Mutating a minibinder against an S26 family signal peptidase

The target is an S26 family signal peptidase from Actinomycetes, or possibly one domain of it.

Target sequence: MIRLLGDLLRRRLLLVTVEGTSMTPTYSPGDRLLVRRVAFETLRRGDAVVLRSPGPEFPGEPRYLVKRAAALPGDPVPAGVPAPDPVVPDGRLAVLGDNTGGSADSRHMGLLSSAAVVGVVLRRMT

Starting binder, 63 residues: MSLEEIARLYLKKLVNKGVNKDYVLKFRRFFDKVLSGDDDDDDDDDAEFFKSLVGVDDDIRVQ

Predicted structure:
């Protein structure tokens, strides 16, 4: 096989395993998700995105999250999300888990940096 | 170069090198699902096929 084409595929894709319940019923613990590594500018509102957590301070805290991109720059800040302005500024996004009431997300962490975005979920593969 | 372009070139190389026909079909079906965004679980071992394709397991766990 041509090594360069395989390397290009590997650099664009990653496989993640769901551990939490914040995206139920869309994703459940044990699900495998194929993720496309992306520039933030390619996201669309409603994409399921993988993000770096804003800083795990204790053992067992997650380093990565999967959430719904509920608001992008120029969108209104969603209800319950603390923010200094009513519109999401450039370089920020609001994320919400699909599990209403069972998700620690922008309602608790505020707007997240676009630099935290790893990629967009392309499909569930389990 | 887009993911679609890379996948098409890789498929072309597999065919031109005479790689096993069943593998070529599995590769094509895998990437058809990826490009369409199909979440259907009708093909077992897609995660294992992906790992075999890229050779490195990036074991990222998400909450």
């Amino acid at each position: 096989m041509i090594r360069l084409l395989g390397d290009l595929l590997r650099r664009r894709l990653l496989l993640v395993t769901v551990e939490g319940t914040s995206m139920t019923p869309t994703y459940s613990p044990g699900d495998r998700l194929l993720v496309r590594r992306v520039a933030f500018e390619t996201l669309r509102r409603g994409d399921a995105v993988v993000l770096r957590s804003p800083g795990p301070e204790f053992p067992g805290e997650p380093r990565y999250l999967v959430k719904r991109a509920a608001a992008l720059p120029g969108d209104p800040v969603p209800a319950g999300v603390p923010a200094p302005d009513p519109v999401v500024p450039d370089g920020r996004l609001a994320v919400l888990g699909d599990n209403t009431g069972g998700s620690a997300d922008s309602r608790h962490m505020g707007l997240l940096s676009s630099a935290a975005v790893v990629g967009v979920v392309l499909r569930r593969m389990t | 170069m887009s993911l679609e372009e890379i996948a098409r070139l890789y498929l072309k190389k597999l065919v031109n090198k005479g790689v096993n026909k069943d593998y070529v079909l599995k590769f094509r079906r895998f990437f058809d699902k990826v490009l369409s965004g199909d979440d259907d679980d009708d093909d077992d071992d897609d995660a294992e096929f992906f790992k075999s394709l890229v050779g490195v397991d990036d074991d990222i766990r998400v909450q």

The site spans the target's leucine-rich opening helix, a strand running from L13 to V18 with neighbours such as L34 and Y64, and a basic end segment from R123 to T126. The binder's three helices cover hydrophobic side chains, its acidic loop lies by the end segment, and its tail pairs with the strand.

Every structure and every effect on binding here is computed by a prediction model rather than measured. Each trial mutates the best binder so far, called the reference, and its mutations are carried forward only where stated.

Trial 1. What do L to Q at position 9, D to E at position 38 and R to K at position 61 do to affinity?

Prediction: Nothing meaningful, so the starting design remains the reference. Binder Q9 rests against target L5 as the leucine did, and binder K61 keeps the salt bridge to target E19 while also reaching T17. Binder E38 gives up a backbone hydrogen bond to target R123, but the old contacts largely survive.

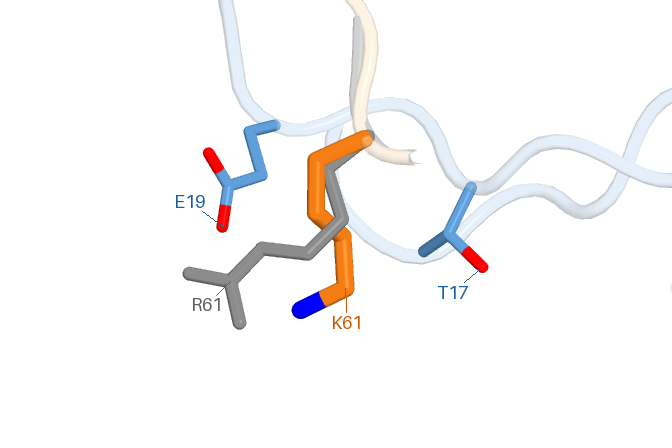
R to K at position 61, with the old side chain gray, the new one orange, and target T17 and E19 blue. In every panel, a dashed line is a polar contact in that particular model; the text counts only contacts that most of the models share.

Trial 2. How do A to F at position 7, V to G at position 34 and V to E at position 56 rate as a modification?

Prediction: Neutral, most likely. Binder F7 gains hydrophobic contact with target L9 and L13, and binder E56 makes a backbone hydrogen bond to target R10. Glycine, having no side chain, loses most of the valine's contact with target L34. Gains and losses may cancel.

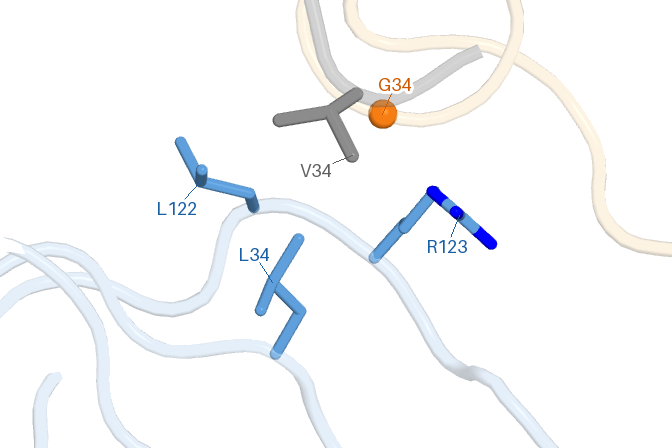
V to G at position 34, with target L34, L122 and R123.

Trial 3. With K to L at position 33, V to D at position 54 and V to D at position 56, is the binder stronger or weaker?

Prediction: Weaker. In the reference, binder K33 lies near the like-charged target R123, binder V54 leans on target R10, and binder V56 has no lasting contact. The variant cannot be placed reliably on the target, so there are no new contacts to explain the loss.

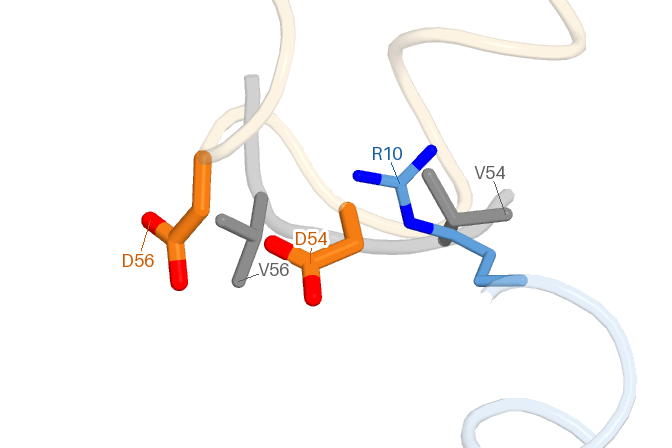
V to D at positions 54 and 56, with target R10.

Trial 4. Does the variant with V to T at position 34 show enhanced affinity over the reference?

Prediction: Yes, enhanced, and it becomes the reference. On the binder's second helix, threonine keeps the valine's contact with target L34, adds L122 and hydrogen bonds to R123. The two side chains are similar in shape, so the hydroxyl probably suits this border between hydrophobic and polar surface. Binder F30 also gains a backbone hydrogen bond to target R123, while binder D38 loses one.

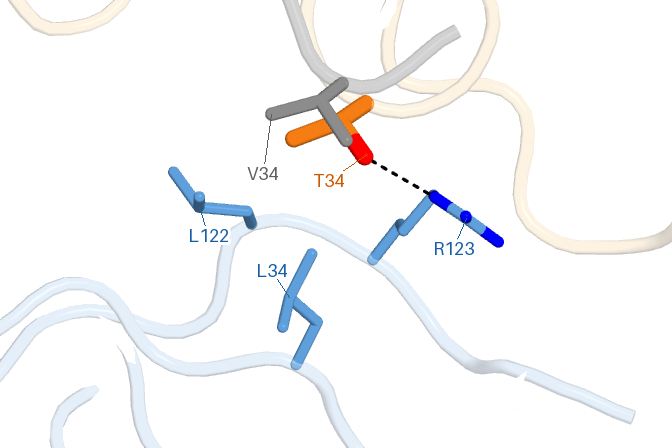
V to T at position 34, with target L34, L122 and R123.

Trial 5. Is F to Q at position 30 likely to harm binding?

Prediction: Yes, likely very harmful. Binder F30, on the second helix, lies against target L34 and M125, and with glutamine no dependable bound arrangement emerges. A polar amide is presumably a poor substitute for an aromatic ring on this hydrophobic patch.

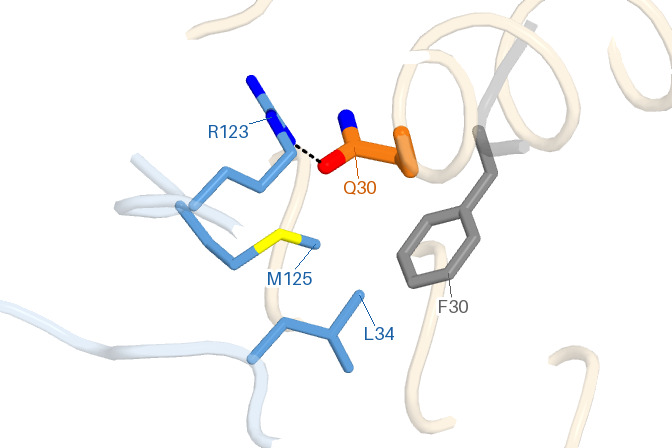
F to Q at position 30, with target L34, R123 and M125.

Trial 6. What do L to Y at position 3, L to G at position 9 and V to L at position 54 do to affinity?

Prediction: They lower it sharply. The original residues touch target L13 and R36, L5, and R10 respectively, and the variant's placement is uncertain. Glycine may destabilize the binder's first helix, but its effect cannot be separated from the other two.

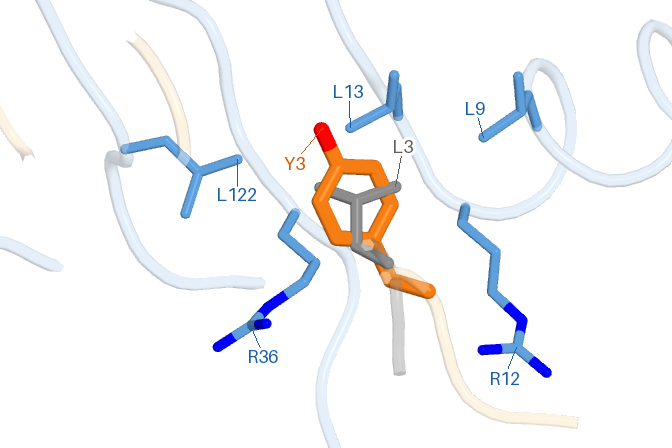
L to Y at position 3, with target L9, R12, L13, R36 and L122.

Trial 7. How do L to F at position 3 and L to I at position 9 rate?

Prediction: Harmful, most likely. Binder F3 spreads onto target L9 and R12, but binder I9 only grazes target L5, and binder M1 loses its backbone hydrogen bond to target R12. Both replacements are hydrophobic, which suggests that shape also matters along the first helix.

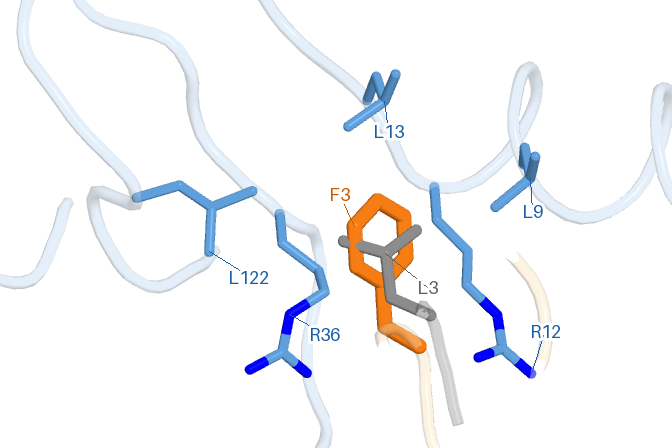
L to F at position 3, with target L9, R12, L13, R36 and L122.

Trial 8. With V to R at position 54 and D to E at position 59, is the binder stronger or weaker?

Prediction: Weaker. Binder R54, on the third helix, loses most of the valine's contact with target R10, plausibly through charge repulsion. The longer binder E59 reaches target L15 and hydrogen bonds to T17, so the arginine is the likelier cause, though it is not tested alone.

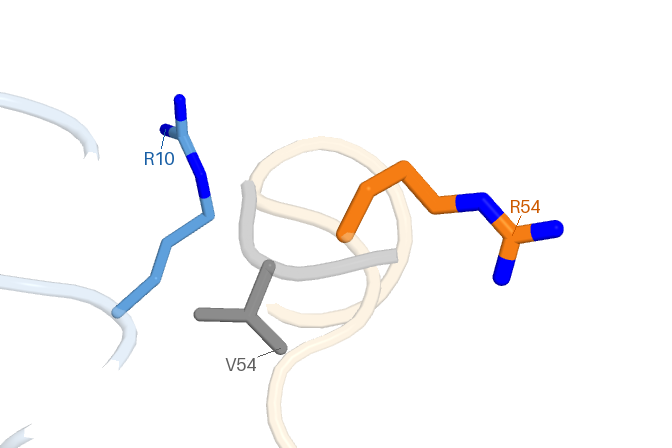
V to R at position 54, with target R10.

Trial 9. Does I to P at position 60 enhance affinity over the reference?

Prediction: No, it is comparable. In the binder's tail, proline covers target L14, V16 and Y64 as isoleucine did, and the backbone hydrogen bond with target T17 persists. Its rigid ring apparently fits the shape the tail already takes.

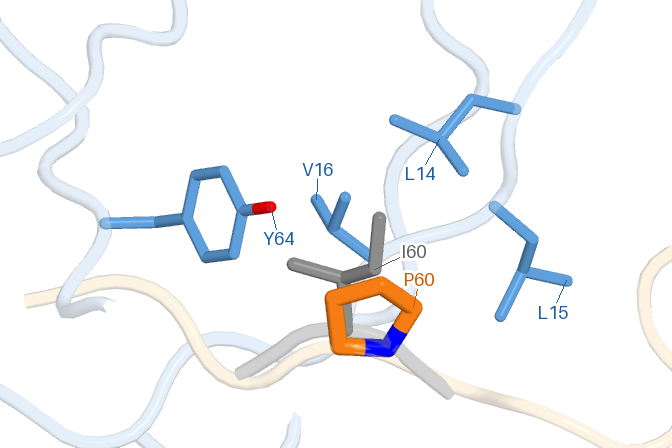
I to P at position 60, with target L14, L15, V16 and Y64.

Trial 10. Is R to K at position 61, on its own, likely to harm binding?

Prediction: No, likely neutral. Both side chains are long and positive, and each lies against target E19 and forms a salt bridge with it.

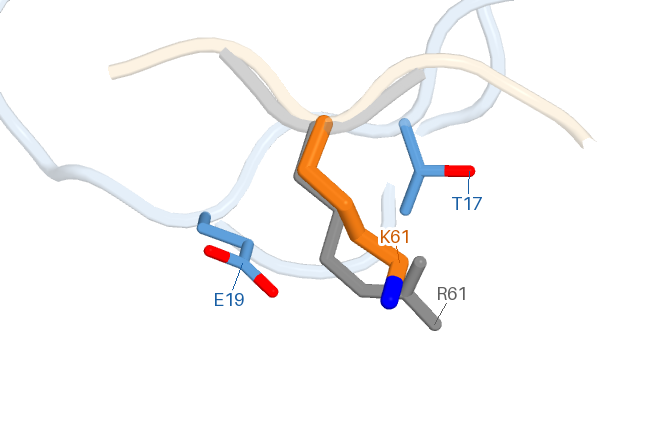
R to K at position 61, with target T17 and E19.

Trial 11. What do F to Q at position 27 and R to I at position 61 do to affinity?

Prediction: They lower it. Binder Q27 loses the ring's contact with target L9, and nearby binder F31 leaves target L13. Binder I61 touches target T17 and E19 but cannot form a salt bridge. Either mutation, or both, could be responsible.

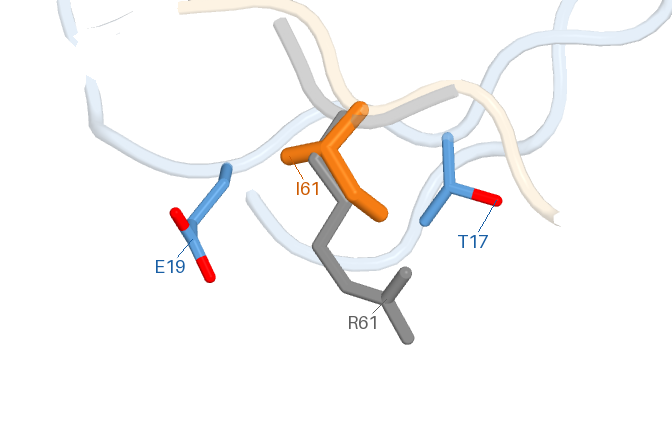
R to I at position 61, with target T17 and E19.

Trial 12. How do T to I at position 34 and D to E at position 39 rate?

Prediction: Harmful, most likely. Isoleucine still meets target L34 but loses L122 and the hydrogen bond to R123. In the acidic loop, binder E39 shifts to target R123, giving up a hydrogen bond to the backbone of target R124. This fits a useful hydroxyl at position 34, though the loop mutation may contribute.

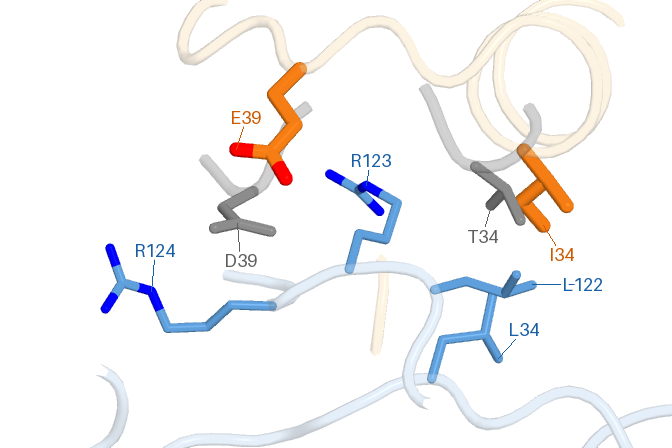
T to I at position 34 and D to E at position 39, with target L34, L122, R123 and R124.

Trial 13. With D to V at position 38, V to T at position 54 and D to E at position 59, is the binder stronger or weaker?

Prediction: Much stronger, and all three join binder T34 in the new reference. Binder T54 stays against target R10 and adds a backbone hydrogen bond to it. Where the shorter aspartate only brushed target T17, binder E59 hydrogen bonds to it, touches target L15 and forms a salt bridge with target R32. Position 38 has little contact before or after, but nearby binder D40 gains a salt bridge to target R123 and a hydrogen bond to the backbone of target T126. No single mutation can take the credit.

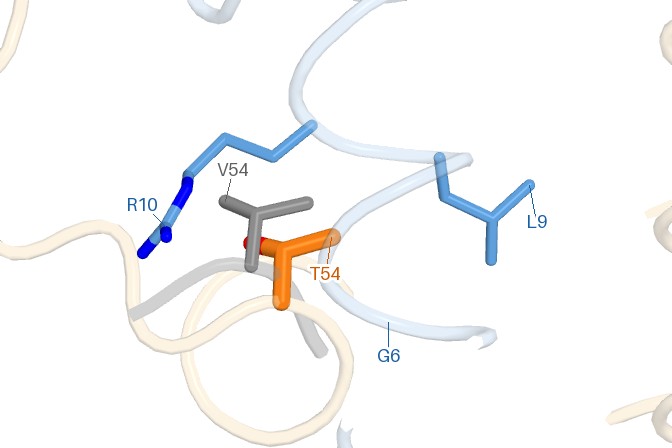
V to T at position 54, with target G6, L9 and R10.

Trial 14. Do Y to N at position 10 and E to A at position 59 enhance affinity over the reference?

Prediction: No, it is greatly diminished. Binder Y10 covers target I2, L5 and L9, while binder E59 links to target L15, T17 and R32. Neither smaller replacement keeps a lasting contact, so two separate parts of the interface probably loosen together.

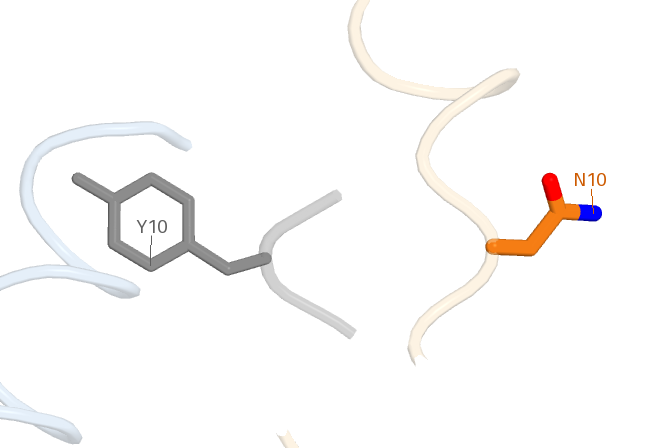
Y to N at position 10, with the old binder laid onto the new pose and no target residue near enough to draw.

Trial 15. Is E to F at position 59 likely to harm binding?

Prediction: Yes, likely harmful. The ring lies against target L15, V16 and R32, but cannot make the glutamate's hydrogen bond to T17 or its salt bridge with R32. Hydrophobic bulk appears not to compensate for these polar bonds.

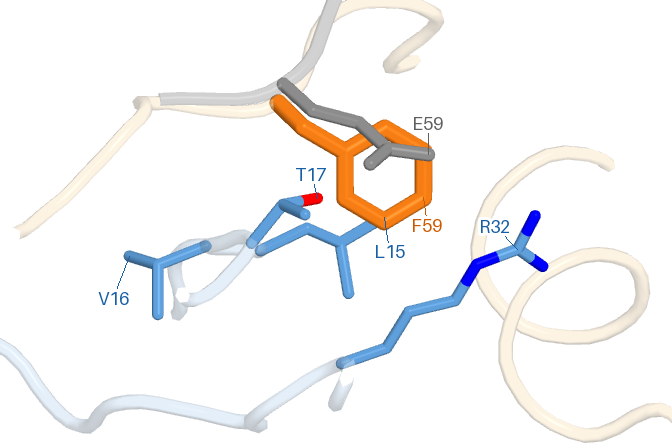
E to F at position 59, with target L15, V16, T17 and R32.

Trial 16. What does A to E at position 47 do to affinity?

Prediction: It lowers it sharply. On the binder's third helix, glutamate gains a salt bridge with target R32 but loses the alanine's backbone hydrogen bond with target T126. Binder D39 and D40 also lose their salt bridges to target R124 and R123. A larger, negative side chain may disturb how the target's end segment sits against the acidic loop.

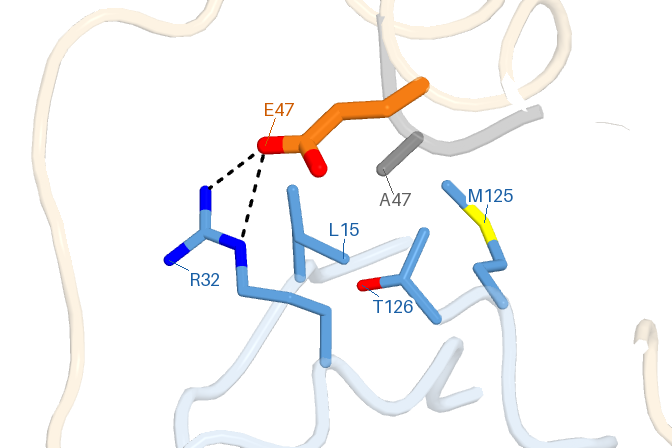
A to E at position 47, with target L15, R32, M125 and T126.

Trial 17. How do T to V at position 34, D to E at position 44 and R to K at position 61 rate?

Prediction: Very harmful, most likely. Valine loses target L122 and the hydrogen bond to R123, and binder F30 loses its contacts with target L34 and R123. Position 44 has little contact either way, and binder K61 lacks the salt bridge to target E19. Trial 4 points to the missing hydroxyl, though that may not explain the whole drop.

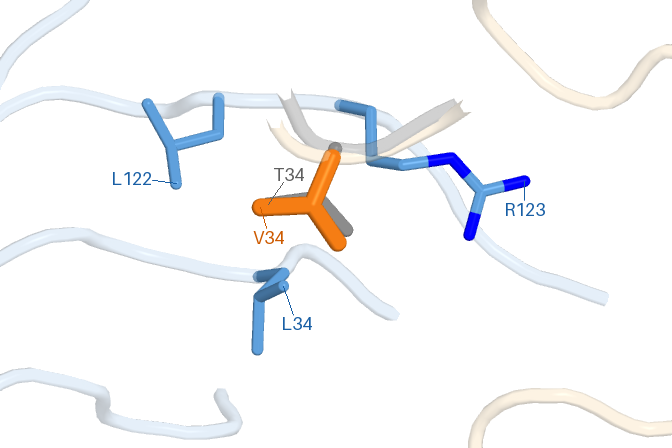
T to V at position 34, with target L34, L122 and R123.

Trial 18. With I to P at position 60 and R to K at position 61, is the binder stronger or weaker?

Prediction: Stronger, and both are carried forward. Binder P60 keeps target L14, Y64 and the backbone bond with T17, but loses V16 and a backbone bond with L15. Binder K61 touches target E19 without the salt bridge, and binder K17 gains contact with target I2. These contacts do not explain the improvement. Each mutation is neutral alone on an earlier reference, so the pairing or the surrounding sequence may matter.

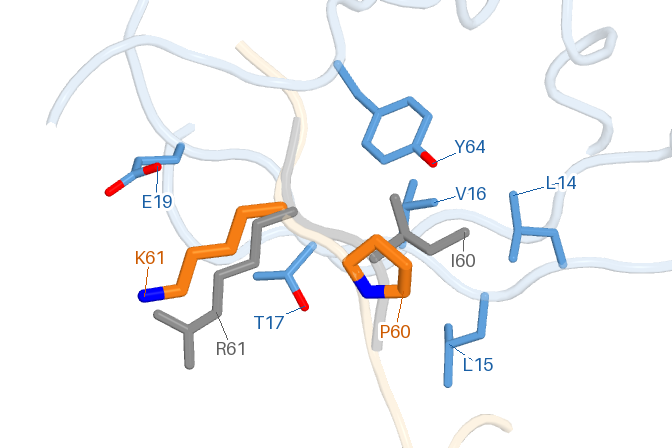
I to P at position 60 and R to K at position 61, with target L14, L15, V16, T17, E19 and Y64.

The best design overall comes from trial 18. It carries T34, V38, T54, E59, P60 and K61, and is predicted to bind far better than the start, with a confidently modelled interface.

Final binder: MSLEEIARLYLKKLVNKGVNKDYVLKFRRFFDKTLSGVDDDDDDDDAEFFKSLTGVDDEPKVQ

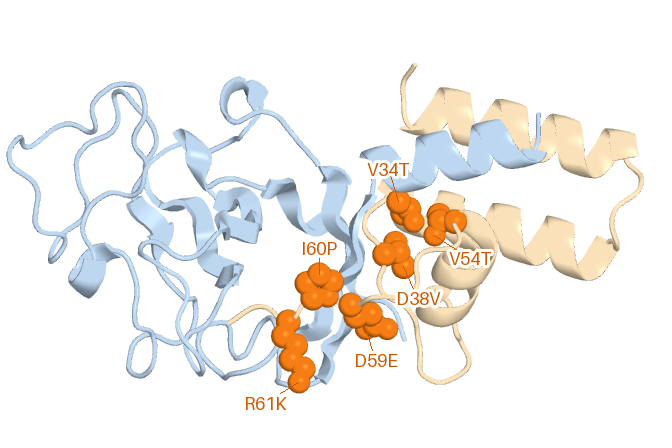
The whole final complex, with the target pale blue, the binder pale orange, and side chains that differ from the start as orange spheres.

What does this target want from a binder?

The predictions favor a hydrophobic core with well-placed polar groups at its edges. Binder L3, I6, L9 and Y10 cover the target's opening helix and adjoining L13, while binder F30 and F50 cover target L34 and M125. Position 34 favors threonine, which can meet both target L34 and R123. Binder D39, D40 and D46 pair with the end segment's arginines, with a small alanine nearby at position 47.

Threonine at position 54 and valine at position 38 are favored as part of a group with glutamate at position 59, which reaches target T17 and R32. The tail pairs with the target's strand through positions 60 and 62, and does best with proline and lysine together at positions 60 and 61.

The predictions argue against glutamine at position 30, glutamate at position 47, phenylalanine at position 59 and losing the hydroxyl at position 34. Less certainly, since these mutations come in groups, they also disfavor a charge at position 54, replacing the aromatic rings at positions 10 and 27 with polar side chains, and reshaping positions 3 and 9 together.